# Fitting a minibinder to a plant superoxide dismutase

The surface this minibinder covered on superoxide dismutase from flowering plants (Mesangiospermae) was part strand and part loop. The strands offered a phenylalanine and a valine, along with polar and charged side chains. The loops added prolines, glycines, aspartates, a leucine and a lysine.

Target sequence: MKAANGNPKGVALIIGDNNVRGSLQFLQHPNGTTHVTGRITGLSPGFHGFHIHAFGDTTNGCNSTGPHFNPLKKDHGAPSDDERHAGDLGNIVAGPDGVAEISIRDTQIPLTGVHSIIGRAVVVHADPDDLGKGGHELSKSTGNAGARIACETYTDTNYKSIPNGHTRSVSTERSYTENKNKNKTEQSYS

Starting binder, 87 residues: ESESEELEEVIEILIELLEEAGDDVEKILEILDKAEEVLEKMGKSSKPVRVLILMYKSTLKQIESEKQRKMLKEYFKWKLKKIKKSQ

Predicted starting complex, target first:
């Protein structure tokens, strides 16, 4: 039996440098699928890696969000792969106008339970996610997706519909540091 | 270099088939599957195209907007043309 008459919901407001902005809504359906919908603007045209990162800590902009959310300790992959991080949502695609419209359904990003993504971060990357297949030394870890150019800001919206007793502790001891110098675009969270 | 010319031919055929498929997602996926089979037989030089095909397939399966599907197809064709020219 589902816990509530309303399905669990989440909201993320995306802020990044170079006027990258957006909003996402997360709705978890009774069948275990989470539907992520929304819109992000200000992106360069083409594919951008799109992932849930482990820590909803934006105290150092997107750099403090840690690695991809990976509770089962697997290698990076495509959303359709068995071998993937839970946070591996693939790519979003921006058109010539810089707009990506998002409608992703995924079963590994629930809003309740021990693997809940509540309190974690949505991160948009500068470069395409090679889905673990590019043959690069980073393919099986980050998809070689490059810099974190925008991410979910911390917000106090809409989480009140999440069932009581599913508390996540965000026990972050230190910021995760990414090694990057591949696709340098000055990206600073302000 | 003869493998480069072969890759260019596969890219040209792929673009033509995608144009003929219009907005038929099942047809597009079938075309992409066959392209992957052909390209795997060509070896390492085809890897950039094979990865691009994988990105397209993965994203296409998750897009529900007709507008975004059309935009993705045009972007994919454009990238293929760039790869062909960079031979």
């Amino acid at each position: 039996m589902k816990a509530a008459n309303g399905n669990p919901k989440g909201v993320a407001l995306i802020i990044g440098d170079n006027n990258v902005r957006g909003s996402l809504q997360f709705l978890q359906h009774p069948n275990g699928t989470t539907h992520v919908t929304g819109r992000i603007t200000g992106l360069s045209p083409g594919f951008h890696g799109f992932h849930i990162h482990a820590f909803g800590d934006t105290t150092n902009g997107c750099n403090s969000t840690g690695p991809h959310f990976n509770p089962l300790k697997k290698d990076h992959g495509a959303p359709s792969d068995d071998e993937r991080h839970a946070g591996d949502l693939g790519n979003i695609v921006a058109g010539p106008d810089g707009v990506a419209e998002i409608s992703i359904r995924d079963t590994q990003i629930p809003l309740t339970g021990v693997h809940s993504i509540i309190g974690r971060a949505v991160v948009v990357h500068a470069d395409p996610d090679d889905l673990g297949k590019g043959g690069h030394e980073l393919s099986k870890s980050t998809g070689n997706a490059g810099a974190r150019i925008a991410c979910e800001t911390y917000t106090d919206t809409n989480y009140k519909s999440i069932p009581n007793g599913h508390t996540r502790s965000v026990s972050t001891e230190r910021s995760y540091t990414e090694n990057k110098n591949k696709n340098k675009t000055e990206q600073s969270y302000s | 270099e003869s493998e480069s010319e072969e890759l260019e031919e596969v890219i040209e055929i792929l673009i033509e088939l995608l144009e003929e498929a219009g907005d038929d997602v099942e047809k597009i996926l079938e075309i992409l599957d066959k392209a992957e089979e052909v390209l795997e037989k060509m070896g390492k030089s085809s890897k950039p195209v094979r990865v691009l095909i994988l990105m397209y397939k993965s994203t296409l399966k998750q897009i529900e907007s007709e507008k975004q599907r059309k935009m993705l197809k045009e972007y994919f064709k454009w990238k293929l043309k760039k790869i062909k020219k960079s031979q």

Every structure and binding outcome here is a computed prediction, not a measurement.

The starting binder met the target with helices 3 and 4 and the loop between them. Each trial made one or more replacements in the current lead, the best binder up to that point.

## Trial 1: V51I/L54A/E64Y

In helix 3, V51 rested against target D130 and K133, and L54 against L131 and K133. The binder's loop residue E64 hydrogen-bonded to target S103 and formed a salt bridge with R105. Here the replacements lowered predicted binding.

I51 added target G134, A54 lost L131, and Y64 traded the salt bridge for a hydrogen bond to R105. Losing the charge pair may have hurt, but no replacement was tested alone.

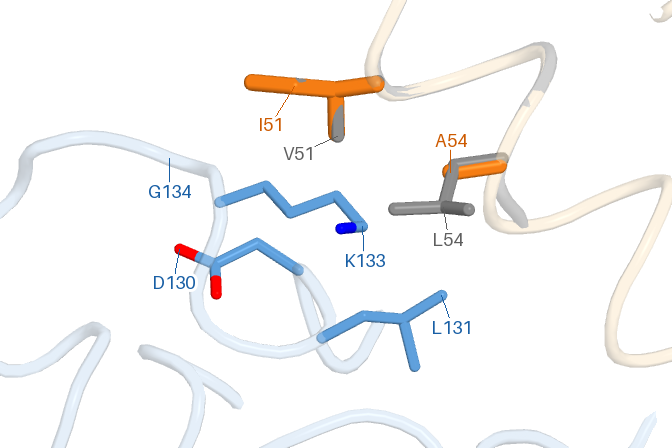
V51I and L54A beside target D130, L131, K133 and G134, with old side chains gray, new ones orange and target residues blue. The close-ups each come from a single predicted structure, whose polar contacts are dashed; some don't hold up in repeat predictions, and the text doesn't count them.

## Trial 2: L54S/M55N/M71V

L54 touched target L131 and K133, M55 touched F47, P128 and D130, and M71 in helix 4 covered V93, A94 and G95. When this trio was modeled, the complex was greatly destabilized.

No reliable binding arrangement emerged. Shortening three nonpolar side chains at once plausibly removed too much packing.

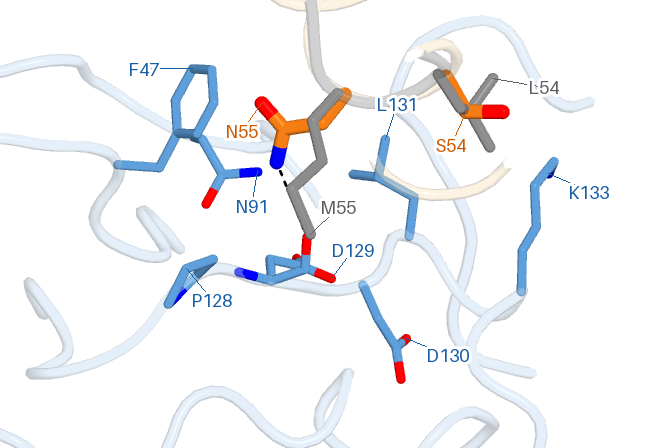
M55N and L54S near target F47, D130, L131 and K133.

## Trial 3: M55Q

M55 lay against target F47 and loop residues P128 and D130. Under M55Q, predicted affinity went up, and this variant became the current lead.

Q55 kept target F47, exchanged the other contacts for L131 and hydrogen-bonded to the D129 backbone. Glutamine probably suited the spot by combining a methionine-like reach with a polar tip.

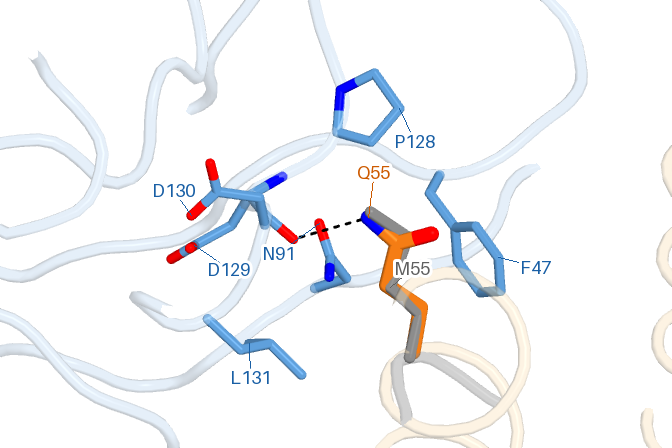
M55Q among target F47, P128, D129, D130 and L131.

## Trial 4: E12D

E12, in helix 1, had no lasting contact with the target. Here E12D kept predicted binding steady and was not adopted.

D12 made no lasting contact either, as expected for a small, charge-preserving change away from the interface.

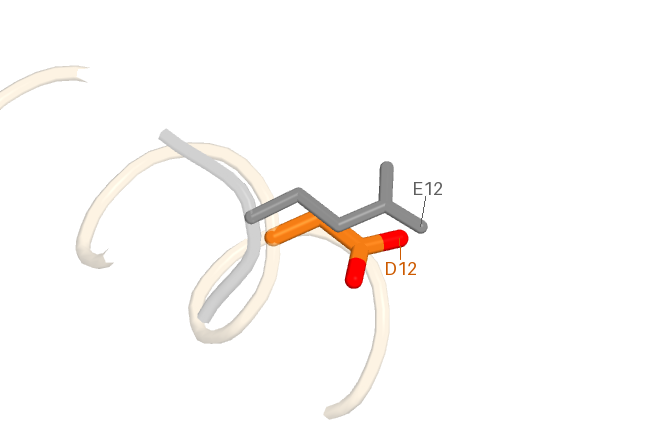
E12D, with no target residue close enough to draw.

## Trial 5: S58E/Q62F/L72A

In helix 3, S58 grazed target P79 and L131, while Q62 touched I104 and hydrogen-bonded to the R105 backbone. L72 in helix 4 sat against target F47 and V93. When the set was modeled, the complex was destabilized.

E58 gained hydrogen bonds to target S80, F62 touched P79 and I104 without the backbone bond, and A72 still reached F47 and V93. Contacts shifted elsewhere too. The lost bond or alanine's smaller surface may have outweighed the gains.

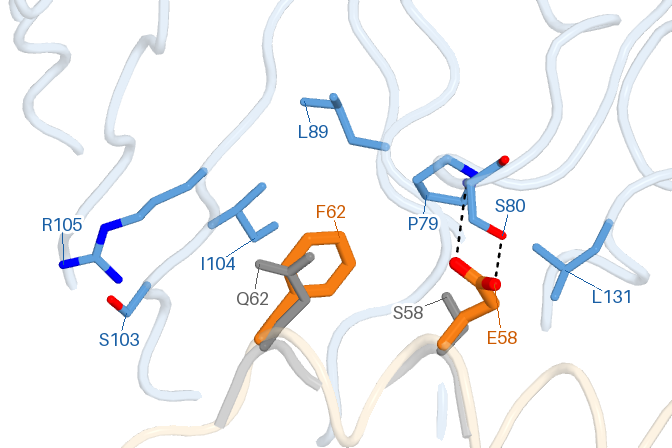
Q62F and S58E near target P79, S80, I104 and R105.

## Trial 6: Q68M

Q68, in helix 4, leaned on target E101 and hydrogen-bonded to its backbone. Under Q68M, predicted affinity held steady, so the current lead stayed.

M68 kept the packing without the bond, suggesting that the bond contributed little net benefit.

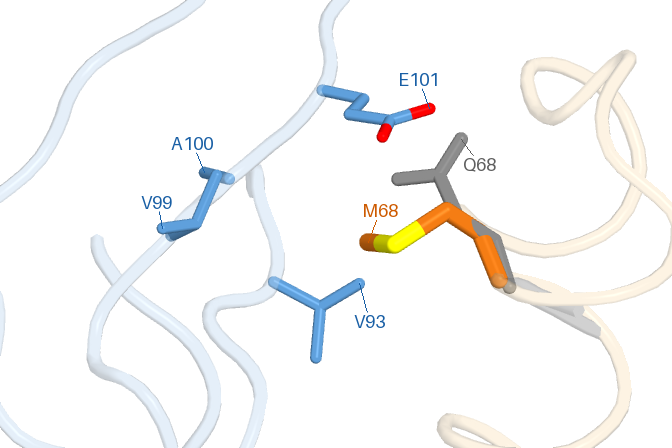
Q68M beside target V93, V99, A100 and E101.

## Trial 7: Y56F

Y56, in helix 3, only brushed target F47. Here Y56F left predicted binding about level and was not kept.

F56 made the same marginal contact, so the tyrosine hydroxyl appeared dispensable.

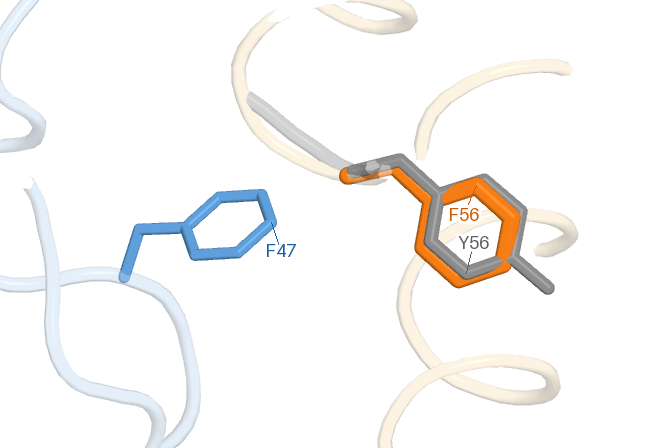
Y56F next to target F47.

## Trial 8: Q55H/L72F/Y75N

All three original residues touched target F47. Q55 also engaged target L131 and D129, L72 met V93, and Y75 in helix 4 met G46. When these replacements were modeled, the complex was severely destabilized.

The binder could not be placed with confidence. Reshaping three contacts with the same ring may have spoiled the fit around it.

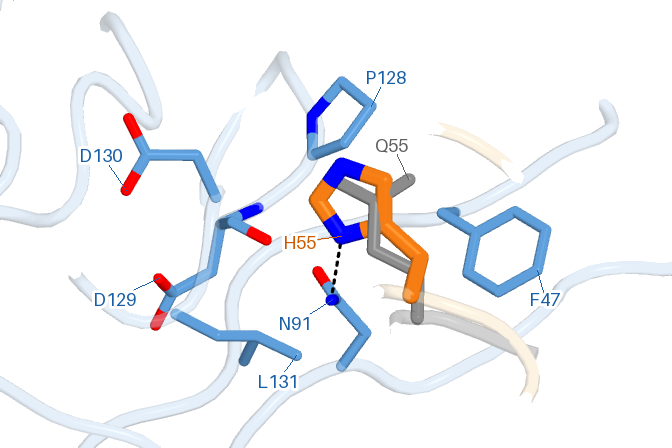
Q55H near target F47, D129 and L131.

## Trial 9: L54M/Q62K/M71R

L54 touched target K133, Q62 engaged I104 and the R105 backbone, and M71 covered V93 through G95. Under these replacements, predicted affinity fell sharply.

M54 kept target K133, although binder V51 lost it. K62 made only glancing contacts, and R71 gave up its strand packing for a salt bridge with target D97. The new charge pair apparently could not repay these losses.

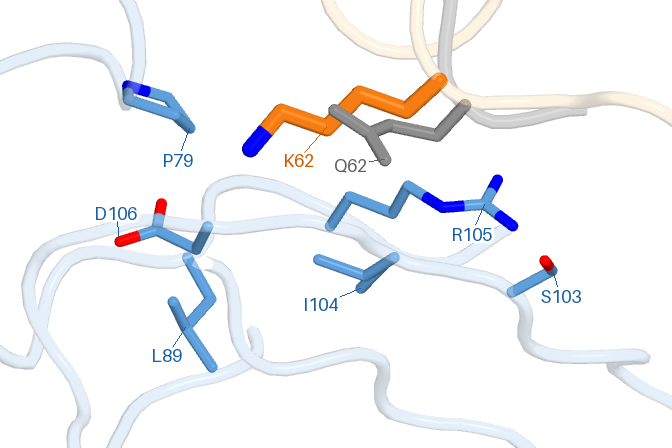
Q62K near target L89, S103, I104 and R105.

## Trial 10: T59S/Q62N/L72W

T59 in helix 3 and L72 both pressed against target F47 and V93, while Q62 engaged I104 and R105. Here the combination greatly lowered predicted binding.

S59 merely grazed target N91, N62 kept I104 but lost the backbone bond, and W72 retained both partners. Shorter reach at two positions, extra bulk at the third, or both could be responsible.

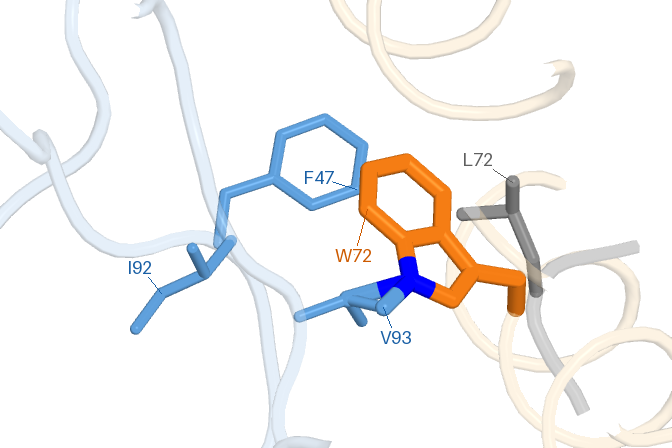
L72W beside target F47, I92 and V93.

## Trial 11: Q55N

Q55 touched target F47 and L131 and bonded to the D129 backbone. When Q55N was modeled, the complex was strongly destabilized.

N55 kept target F47 and the D129 bond, and even added a hydrogen bond to N91. However, it lost L131, and binder V51 lost target K133. Asparagine is one carbon shorter, so making those bonds may have shifted the helix at the expense of packing.

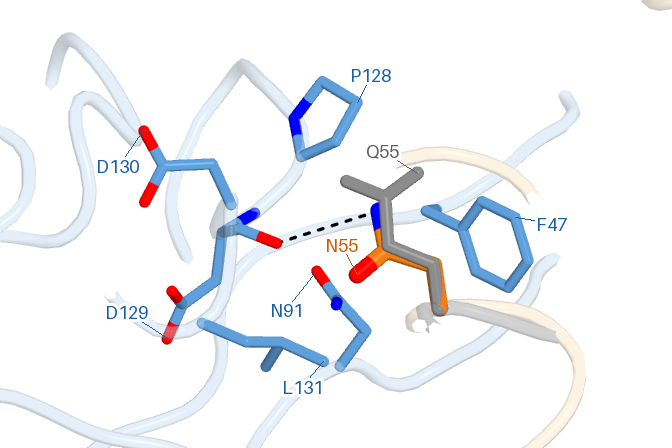
Q55N among target F47, N91, D129 and L131.

## Trial 12: S58Y/Q68K/L72W

S58 skimmed target P79 and L131, Q68 bonded to the E101 backbone, and L72 contacted F47 and V93. Under this set, predicted affinity dropped steeply.

There was no dependable pose to inspect. Crowding was a possible cause, since every variant with an aromatic ring at binder position 72 fared badly, though always alongside other replacements.

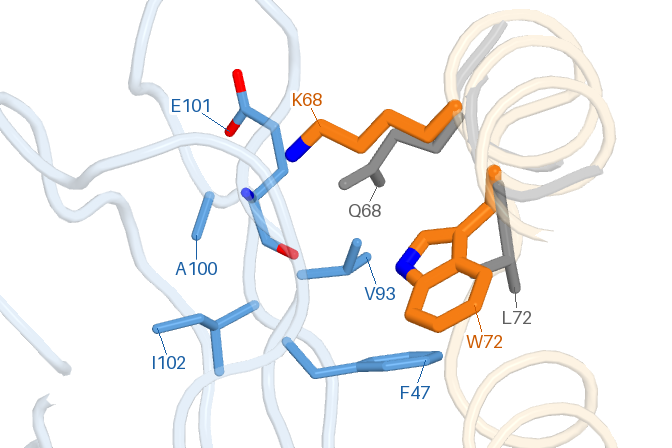
L72W and Q68K laid onto the earlier design's pose, near target F47, V93 and E101.

## Trial 13: L52R

L52, in helix 3, made only faint contact with target F47. Here L52R lowered predicted binding by a wide margin.

R52 grazed target P128, and binder V51 lost target K133. These small changes hardly explain the drop, but the leucine may have supported the binder's own packing in a way a charged residue could not.

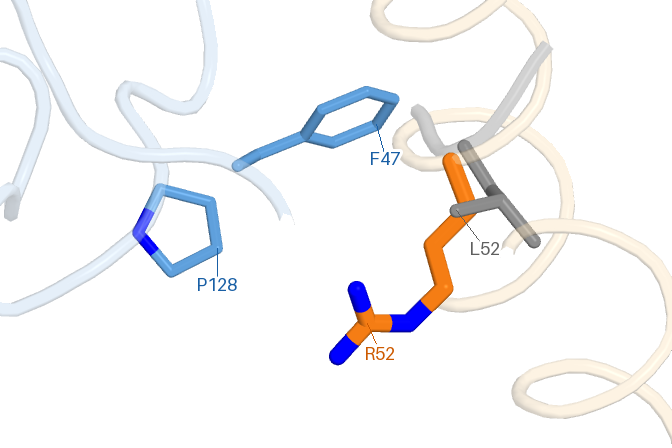
L52R near target F47 and P128.

## Trial 14: V51F

V51 nestled against target D130 and K133. When V51F was modeled, the complex was heavily destabilized.

The binder's placement became uncertain. A phenyl ring was probably too large for the space beside this loop.

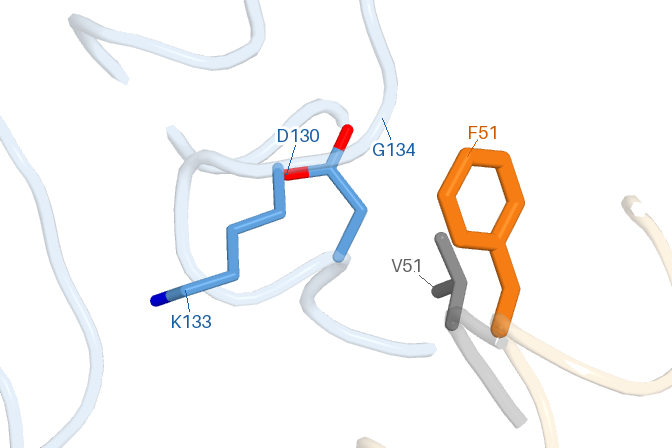
V51F beside target D130, K133 and G134.

## Trial 15: S58E/I63L/K67R

S58 lightly touched target P79 and L131, and the binder's loop residue I63 brushed target V93. K67 in helix 4 had no regular partner. Under these replacements, predicted affinity rose, and all three entered the current lead.

E58 lay against target A78, P79 and L131 and hydrogen-bonded to S80. R67 formed a salt bridge with target E101, while L63 made no lasting contact. Binder L54 also regained target L131, though Q68 stopped packing against E101. The new polar links likely helped, but their shares could not be separated.

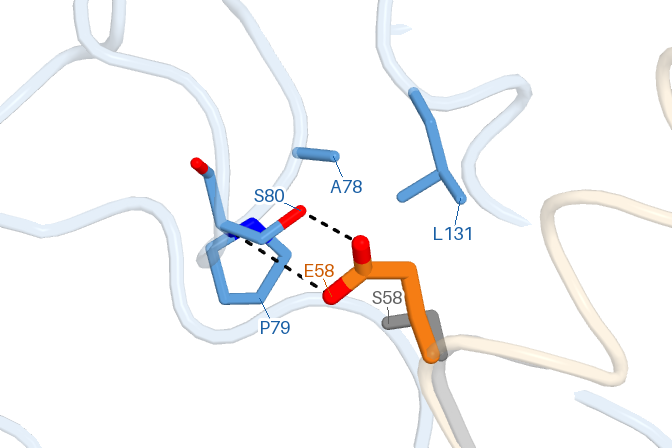
S58E among target A78, P79, S80 and L131.

## Trial 16: V10I/K47R/Q68M

V10 in helix 1 had no stable target contact, K47 in helix 3 skimmed target K133 through G135, and Q68 bonded to the E101 backbone. When the trio was modeled, the complex was stabilized, making this the current lead.

R47 settled against target G134 and G135, M68 packed against E101, and I10 stayed out of the interface. Arginine's flat tip may suit the exposed backbone of glycines. Q68M alone had been neutral, but in an earlier design, so the credit remained unresolved.

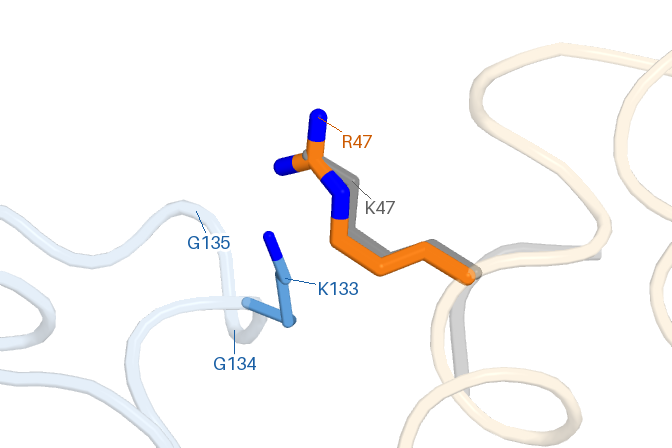
K47R beside target K133, G134 and G135.

## Trial 17: L17E/T59V/E64R

L17 in helix 1 lacked a steady target partner, T59 touched target F47 and V93, and E64 engaged S103 and R105. Here the replacements kept predicted binding steady and were not carried forward.

E17 remained unengaged, V59 added target N91, and R64 put a positive charge near the positive R105. Binder Q62 gained hydrogen bonds to that same target arginine. These gains may have offset the repulsion.

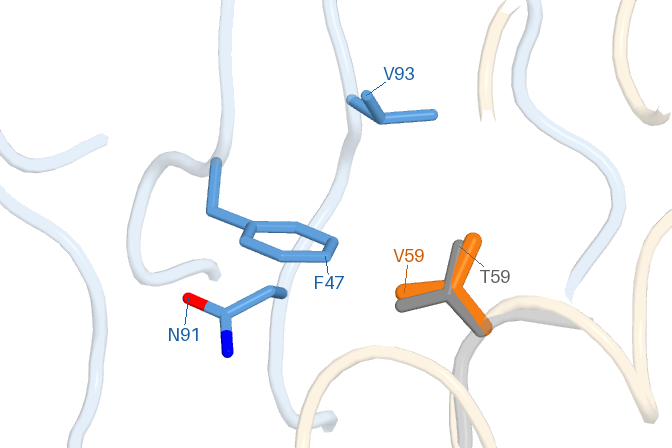
T59V near target F47, N91 and V93.

## Trial 18: L54S

L54 rested on target L131 and K133. Under L54S, predicted affinity held steady, and the leucine stayed.

S54 kept only target K133, while binder R47 gained a hydrogen bond to that lysine's backbone. Either the leucine mattered little or the new bond compensated.

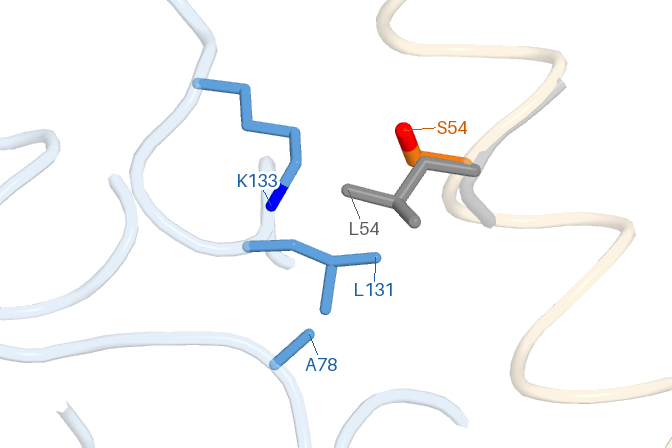
L54S near target A78, L131 and K133.

## What this target wants from a binder

The best design came from trial 16 and carried V10I/K47R/M55Q/S58E/I63L/K67R/Q68M. Its predicted binding was far better than the starting binder's, and its interface was modeled with confidence.

Final sequence: ESESEELEEIIEILIELLEEAGDDVEKILEILDKAEEVLEKMGKSSRPVRVLILQYKETLKQLESERMRKMLKEYFKWKLKKIKKSQ

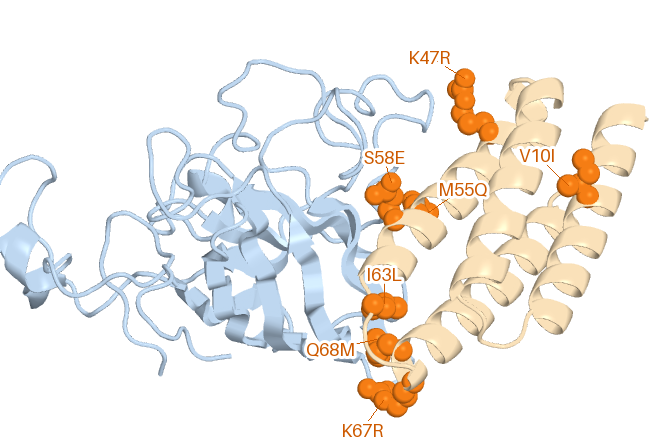
The final complex, with the target pale blue, the binder pale orange and side chains that differ from the start as orange spheres.

The predictions favored close packing around target F47 and V93, supplied by binder Q55, T59, M71, L72 and Y75. The clearest preference was glutamine at position 55, which bonded to the target's D129 backbone while still touching L131. Nearby, they favored a compact V51 and a nonpolar L52, whereas position 54 tolerated serine.

Around that center, the favored design used long polar side chains: R47 on the target's glycine pair, E58 at S80, Q62 and E64 at R105, and R67 at E101. Support for these came only from combined replacements.

The predictions argued against shortening Q55, placing a ring at position 51 or putting arginine at 52, and less directly against aromatic bulk at 72. An extra hydrogen bond or salt bridge did not guarantee better predicted binding when packing was lost along with it.